Shaping a nanobody to a helical surface on a Veillonella phage protein

The target, a phage protein from Veillonella, presents a largely helical site where aliphatic side chains lie among threonines, an aspartate and a lysine. The chemical problem is to cover such a mixed surface while paying for the water stripped from its polar groups. All structures and outcomes described here are computed predictions, plausible but untested by experiment.

Target sequence: MKKIECNYFGQGQYIYFNISRLAQLEQAIGVKAMELITTVPGLTELLHAFSIGLAHEQRQTPNWYANRIDELLEEGVTFDELSTVVLKALIGSGLLGKKAYAMAFPDEAVESDNEEVKN

Starting nanobody: QVQLVESGGGLVQTGGSLRLSCAASGRTDRIHVMGWFRQAPGKEREFVSSIYWEFGLPFYANSVKGRFTISRDNAKNTVYLQMNSLKAEDTAVYYCAAMVGLRGNIAKPETYDYWGQGTQVTVSS

Predicted starting complex, target first:
């Protein structure tokens, strides 16, 4: 899995999802994690994703994250920016497979994948 | 505001290929998803393909997987739809769409904020 830089809730933090965290997220939100990539996280899903994906940085509730996001919005951070971080972390878990991972993180991909997509 | 201009439609025989283009202009810095939808006479507008702008990650309707490829030219703010192995059921008006912000399901037309005028694709035997 890929750890995504996330400074919104503390300097030098990283958000990531391994299998255990993906399972916790799915149980908390009632939908499959793969569906968040196509449906884009709503507010509740975003809060749970931060709570779970940053659990190693701080053990805080979705509500704690809601209060921090209120402050961030006042400072000019957008929901789109926050959602993008969570989407990157979900894609970085590898749940969409090697092709999707390589497309999203090309600096880490082997160039040979170029031949698979054709057509 | 965002303006979308499609091109590349036309008449093609079954098994043929077409490449559609959609050039975006205006306030394009806020586009997060671009996609293609199509509407055949008497049918509802249906999802064909979308691409996340930042991730370059494409998604396809089941009916076009393996035949259609969506791509992006970053320098031209343009998305393309390469349509291969065309079938009669692909006949439709194809619409380019743009989602500003990450607001919902990329396969649903109601989540897209801007639309082009459409380009006709006709597949004949």
């Amino acid at each position: 899995m890929k750890k995504i830089e996330c400074n919104y809730f503390g300097q030098g933090q990283y958000i990531y999802f391994n299998i255990s965290r993906l399972a916790q997220l799915e149980q908390a939100i009632g939908v499959k994690a793969m569906e968040l990539i196509t449906t884009v996280p709503g507010l509740t899903e975003l809060l749970h994703a931060f709570s779970i994906g940053l659990a190693h940085e701080q053990r805080q509730t979705p509500n704690w994250y809601a209060n921090r996001i209120d402050e961030l919005l006042e400072e000019g951070v957008t929901f789109d920016e926050l959602s993008t971080v969570v989407l990157k972390a979900l894609i970085g878990s590898g749940l969409l497979g090697k092709k999707a991972y390589a497309m999203a993180f090309p600096d880490e991909a082997v160039e040979s994948d170029n031949e698979e997509v054709k057509n | 505001q965002v303006q979308l201009v499609e091109s590349g439609g036309g008449l093609v025989q079954t098994g043929g290929s077409l490449r559609l283009s959609c050039a975006a202009s205006g306030r394009t810095d806020r586009i997060h998803v671009m996609g293609w939808f199509r509407q055949a006479p008497g049918k509802e507008r249906e999802f064909v393909s979308s691409i996340y702008w930042e991730f370059g990650l494409p998604f396809y309707a089941n009916s076009v997987k393996g035949r259609f490829t969506i791509s992006r030219d970053n320098a031209k703010n343009t998305v393309y739809l390469q349509m291969n192995s065309l079938k009669a059921e692909d006949t439709a008006v194809y619409y380019c769409a743009a989602m500003v912000g990450l607001r919902g399901n990329i396969a649903k037309p109601e989540t897209y904020d801007y639309w082009g005028q459409g380009t006709q694709v006709t597949v004949s035997s």

Residues are numbered sequentially along each chain, not by an antibody convention. At the outset, the nanobody's CDR2 loop lies against target residues including Ile37, Leu87, Lys88 and Ile91, while CDR3 meets the target's Thr38 to Val40 and Asp80. Each candidate is made from, and compared with, the best design so far, called the template.

1. The Gly101His variant is predicted to bind the target far better. In CDR3, the histidine only grazes target Asp80, as the glycine did. Elsewhere, binder Tyr52 gains contact with target Leu87 and binder Leu102 with target Asp80, while binder Asn105 leaves target Thr39. Replacing a flexible glycine may steady the loop, since direct contact explains little. This candidate becomes the template.

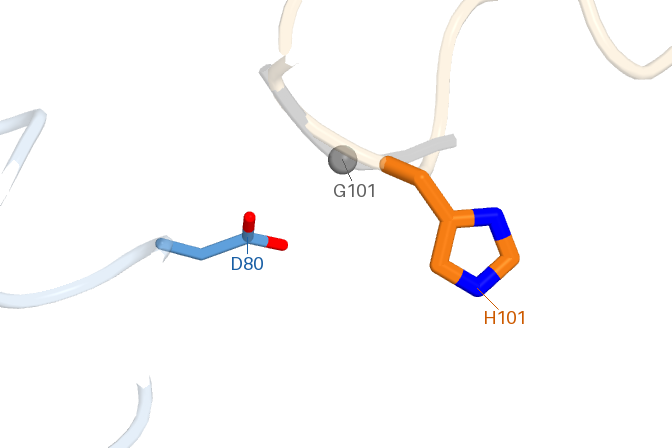
Gly101His near target Asp80, with the old side chain gray, the new one orange and the target blue. Only one of the repeated predictions is pictured each time, with dashes for its possible hydrogen bonds; the text follows the consensus of the predictions, so the two can differ.

2. Tyr52Arg/Leu102Asp/Arg103Lys greatly weakens predicted affinity. In the template, Tyr52 hydrogen-bonds to the backbone of target Ile37, Leu102 rests on target Val40, Asp80 and Leu87, and Arg103 skims target Val40. The candidate cannot be placed reliably. Putting charges at two packed positions is a plausible cause, but the mutations are not tested separately.

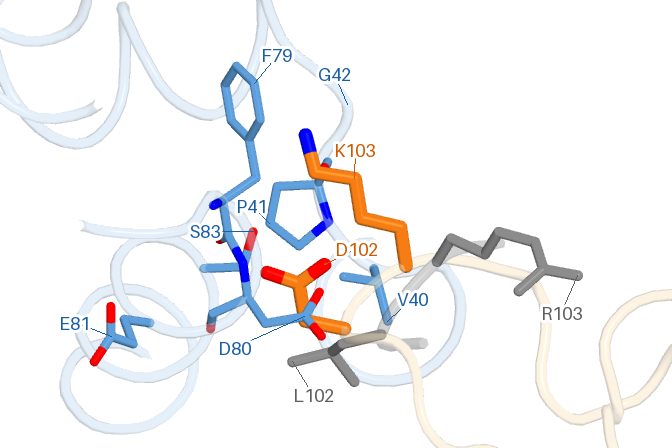
Leu102Asp and Arg103Lys laid onto the template's pose, near target Val40, Asp80 and Ser83.

3. In the Tyr52Trp/Leu102Met variant, modelled recognition of the target about equals the template's. Trp52 keeps the hydrogen bond to target Ile37 and lies against target Val40 and Leu87. Met102 preserves the leucine's contacts and adds target Thr84. Both positions appear to accept another side chain of the same class, but the template stays.

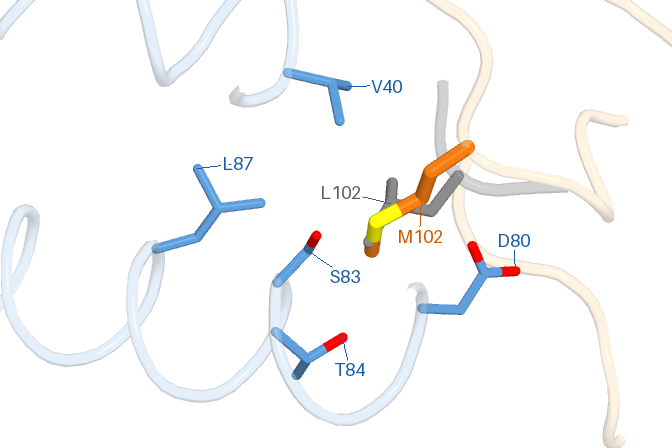
Leu102Met among target Val40, Asp80, Ser83, Thr84 and Leu87.

4. The Leu57Ser change hurts predicted binding. This CDR2 leucine covers target Ile91, Leu96 and Ala100, a nonpolar patch that the small, polar serine scarcely reaches. New contacts nearby, including a backbone hydrogen bond from binder Phe55 to target Ala104, apparently fail to compensate. Leu57 is retained.

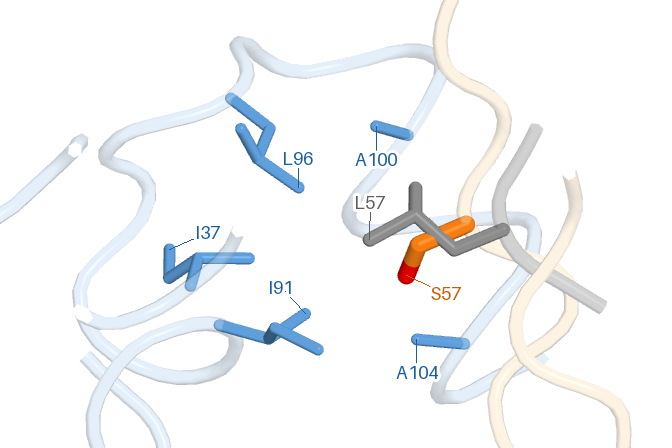
Leu57Ser beside target Ile91, Leu96, Ala100 and Ala104.

5. The Arg30Ser variant is expected to bind about as well as the template. Neither side chain at this CDR1 position makes lasting contact with the target, which fits the neutral result. The template is unchanged.

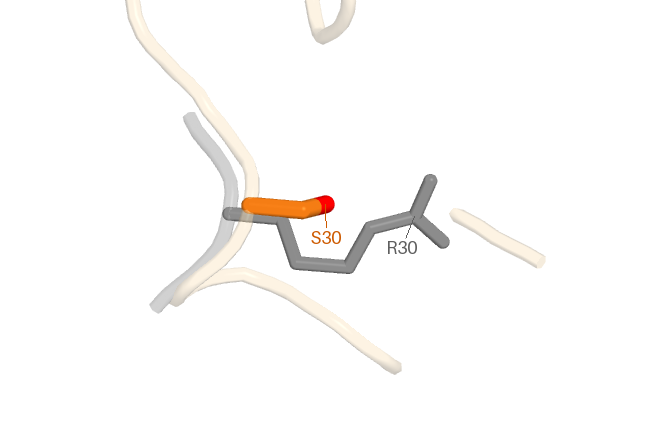
Arg30Ser, with no target residue close enough to draw.

6. Glu54Thr/Pro58Leu sharply lowers computed affinity, and no dependable pose emerges. Binder Glu54, salt-bridged to target Lys88 in the starting design, merely brushes target Thr84 in the template, while binder Pro58 sits against target Met103. Losing the rigid proline may reshape CDR2, although either mutation could be responsible. Neither is kept.

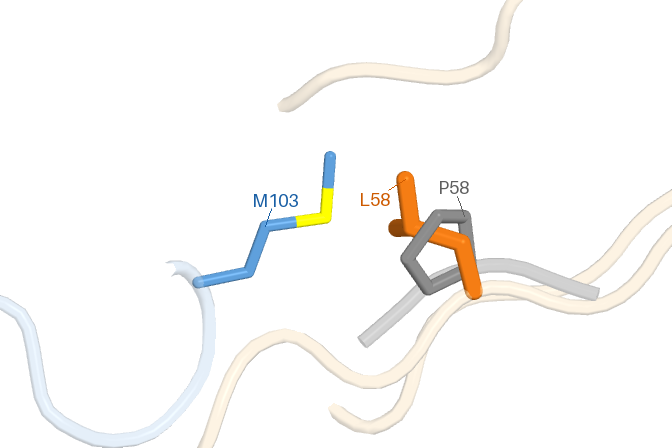
Pro58Leu laid onto the template's pose, beside target Met103.

7. In the Glu54Val/Phe55Trp/Leu102Ala variant, predicted recognition is far poorer than in the template. There, Phe55 lies on target Leu87, Lys88 and Ile91, and Leu102 spans target Val40, Asp80 and Leu87. Alanine probably cannot fill the leucine's space, but with three mutations and no trustworthy pose, the cause remains open. The candidate is set aside.

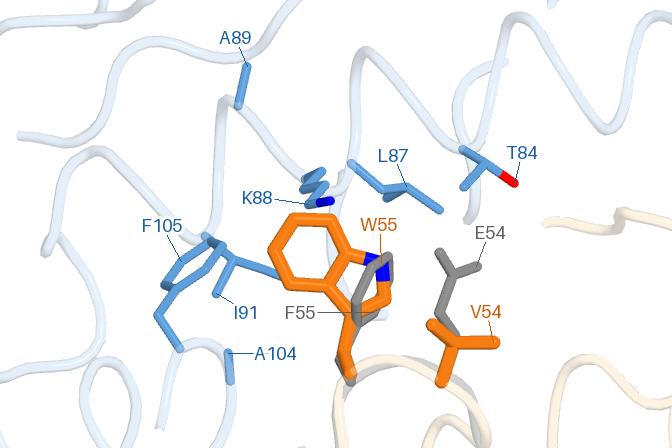
Phe55Trp and Glu54Val laid onto the template's pose, near target Thr84, Leu87, Lys88 and Ile91.

8. The Phe55Tyr change severely hurts modelled binding. The ring keeps target Lys88 and Ile91 and reaches Ala104, but loses Leu87, and binder Leu102 no longer packs against target Asp80. The added hydroxyl may be costly to bury in this mostly nonpolar patch, displacing the ring. The template stands.

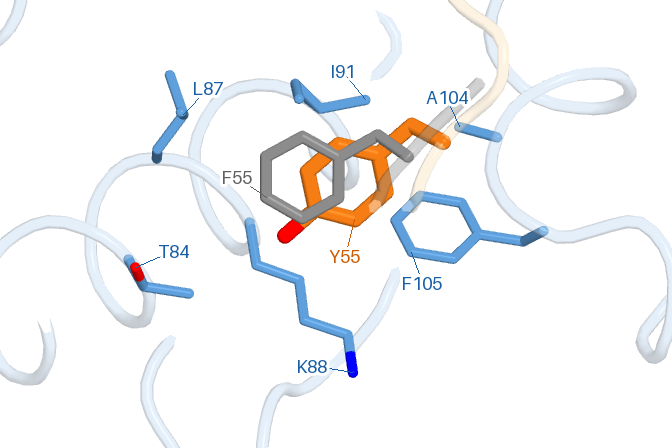
Phe55Tyr among target Leu87, Lys88, Ile91 and Ala104.

9. The Arg30Ser/Phe55Trp variant is predicted to bind the target better. Trp55 holds target Leu87, Lys88 and Ile91 and extends to Thr84 and Ala104, while binder Ser30 makes no steady contact. Because Arg30Ser alone is neutral, the broader indole ring probably supplies the gain, which suggests that candidate 7 suffers from its other mutations. Both changes enter the template.

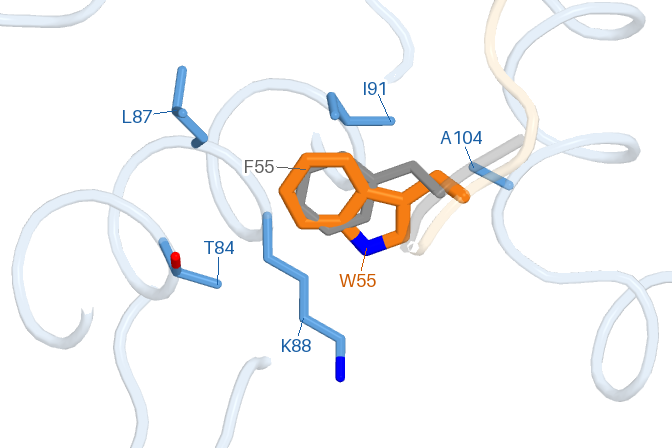
Phe55Trp against target Thr84, Leu87, Lys88, Ile91 and Ala104.

10. Ile106Ser greatly weakens predicted affinity. This CDR3 isoleucine both leans on target Thr38 and shares a backbone hydrogen bond with it. Serine could in principle make the same bond, yet the complex has no well-defined pose, suggesting that the nonpolar side chain helps seat the loop. Ile106 stays.

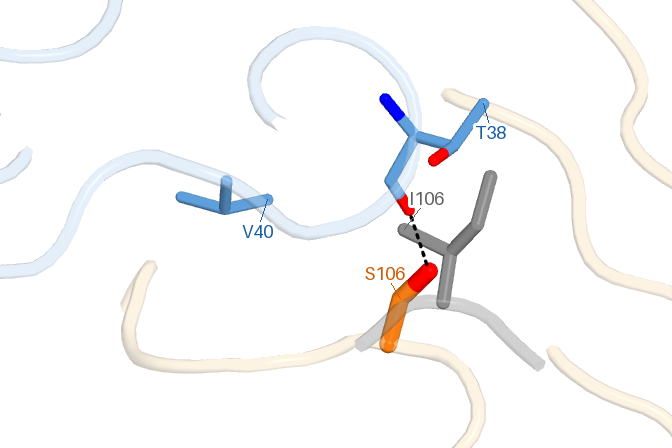
Ile106Ser near target Thr38 and Val40.

11. In the Trp53Glu variant, computed recognition roughly matches the template's. Although this CDR2 position adjoins binder Tyr52, neither tryptophan nor glutamate engages the target consistently, which may explain why so drastic a substitution is tolerated. The template is unchanged.

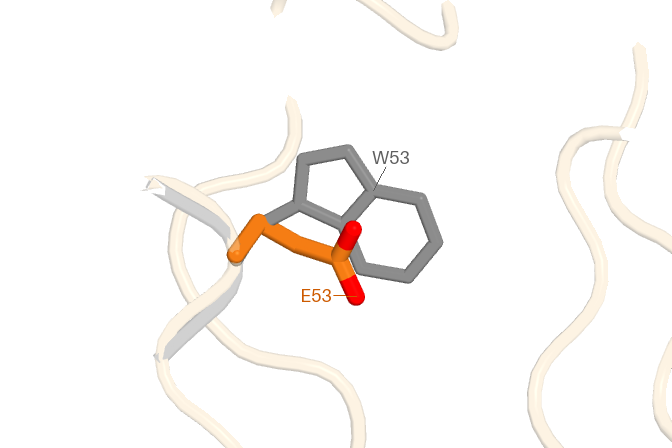
Trp53Glu, with no target residue near enough to show.

12. The Trp53Glu/Met99Lys/Ala107Leu change helps predicted binding. Binder positions 53 and 99 remain out of steady contact, but Leu107 in CDR3 now reaches target Thr38. Binder Asn105 gains a backbone hydrogen bond with target Thr39, binder Leu102 trades target Val40 for Thr84, and binder His32 loses its hydrogen bond and packing with target Asp80. The new leucine contact is a reasonable explanation, though its effect is not separated from that of Met99Lys. All three mutations are carried forward.

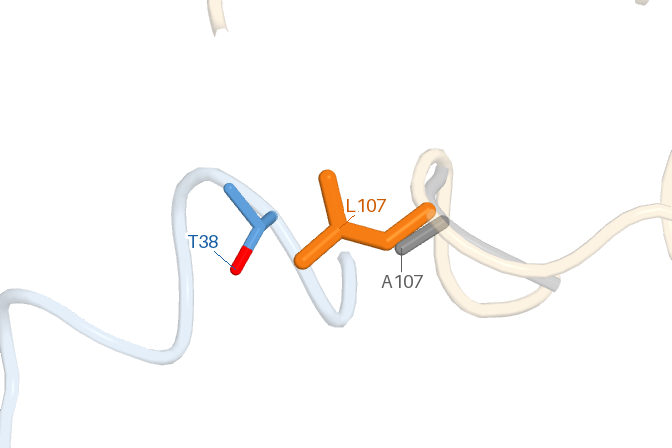
Ala107Leu beside target Thr38.

13. The His32Phe/Trp55Arg variant is expected to bind far worse, and its placement is uncertain. In the template, His32 of CDR1 only lightly touches target Asp80 and Thr84, whereas Trp55 covers the patch around target Leu87 and Ile91. Exchanging that ring for a positive charge near target Lys88 seems the likelier cause, although His32Phe may contribute. Neither is adopted.

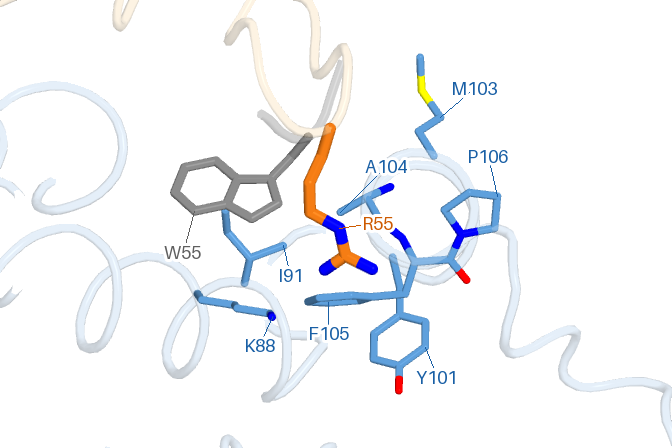
Trp55Arg laid onto the template's pose, near target Lys88, Ile91 and Ala104.

14. Ile106Gln greatly reduces modelled affinity. Glutamine keeps both the backbone hydrogen bond and the packing with target Thr38, but binder Asn105 loses its bond to target Thr39, and binder Tyr52 parts from target Leu87. The local contacts do not explain so large a loss. Together with the serine result, it suggests that this position needs nonpolar character, and isoleucine is retained.

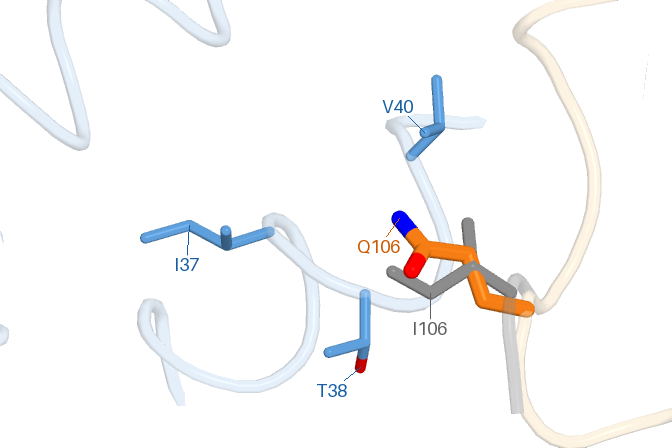
Ile106Gln near target Ile37, Thr38 and Val40.

15. In the Tyr52Phe/Leu102Asp variant, predicted recognition is far poorer than in the template, with no reliable pose. Phenylalanine lacks the hydroxyl that presumably bonds to the backbone of target Ile37. Aspartate brings a negative charge to where leucine contacts target Asp80, Ser83, Thr84 and Leu87. Repulsion from target Asp80 would also fit candidate 2, but neither candidate isolates it. The template stays.

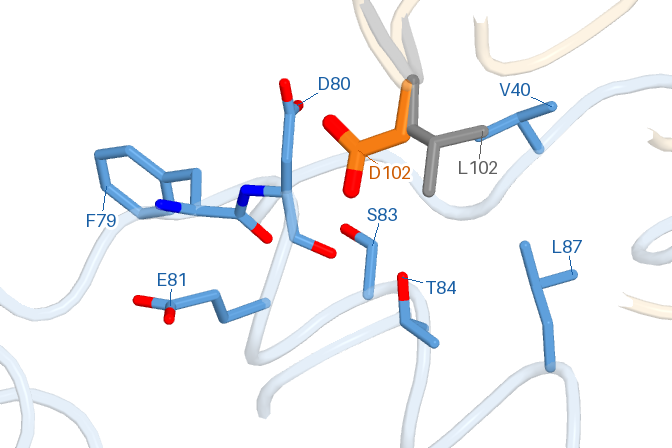
Leu102Asp laid onto the template's pose, near target Asp80, Ser83, Thr84 and Leu87.

16. The Pro58Met/His101Asn/Leu102Arg change badly hurts computed binding. It replaces the binder's proline against target Met103, the histidine gained in candidate 1, and the leucine lying along the target helix from Asp80 to Leu87. No convincing pose results, so the loss cannot be apportioned, and the candidate is dropped.

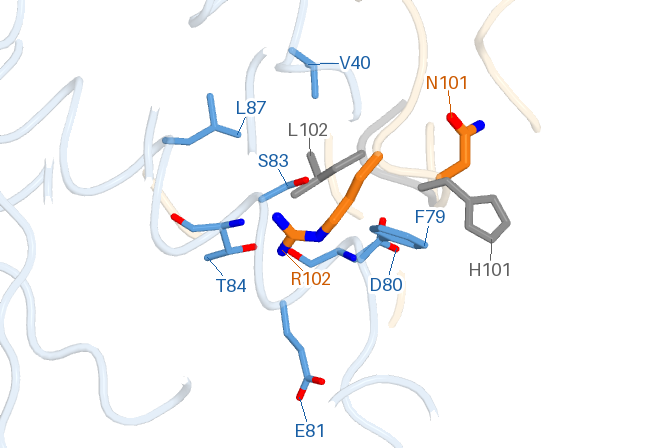
Leu102Arg and His101Asn laid onto the template's pose, near target Asp80, Thr84 and Leu87.

The best design overall is candidate 12, which carries Arg30Ser/Trp53Glu/Phe55Trp/Met99Lys/Gly101His/Ala107Leu and is predicted to bind far better than the starting nanobody, with a confidently modelled interface.

Final sequence: QVQLVESGGGLVQTGGSLRLSCAASGRTDSIHVMGWFRQAPGKEREFVSSIYEEWGLPFYANSVKGRFTISRDNAKNTVYLQMNSLKAEDTAVYYCAAKVHLRGNILKPETYDYWGQGTQVTVSS

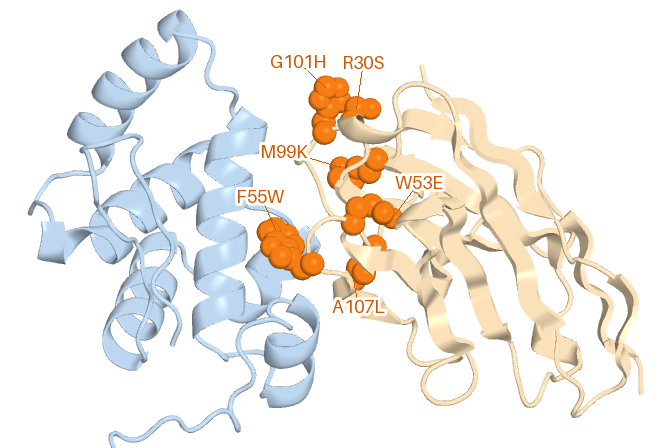
The final complex, with the target pale blue, the binder pale orange and the side chains that differ from the start as orange spheres.

For this target, the predictions favor a largely nonpolar binding face, secured by hydrogen bonds involving the backbone. In CDR2, they favor tryptophan at 55 over target Leu87, Lys88 and Ile91, leucine at 57 against target Ile91 and Ala100, and an aromatic hydrogen-bond donor at 52 for the backbone of target Ile37. Binder Pro58 and Phe59 complete this face, though neither is varied alone.

In CDR3, they favor histidine over glycine at 101, leucine or methionine at 102, and isoleucine at 106, with binder Asn105 and Leu107 adding contacts to target Thr39 and Thr38. Binder positions 30 and 53 tolerate change. The predictions argue against serine at 57, polar side chains at 106 and tyrosine at 55 and, less certainly because the evidence comes from combined mutations, against charges at 52, 55 or 102 and the loss of Pro58.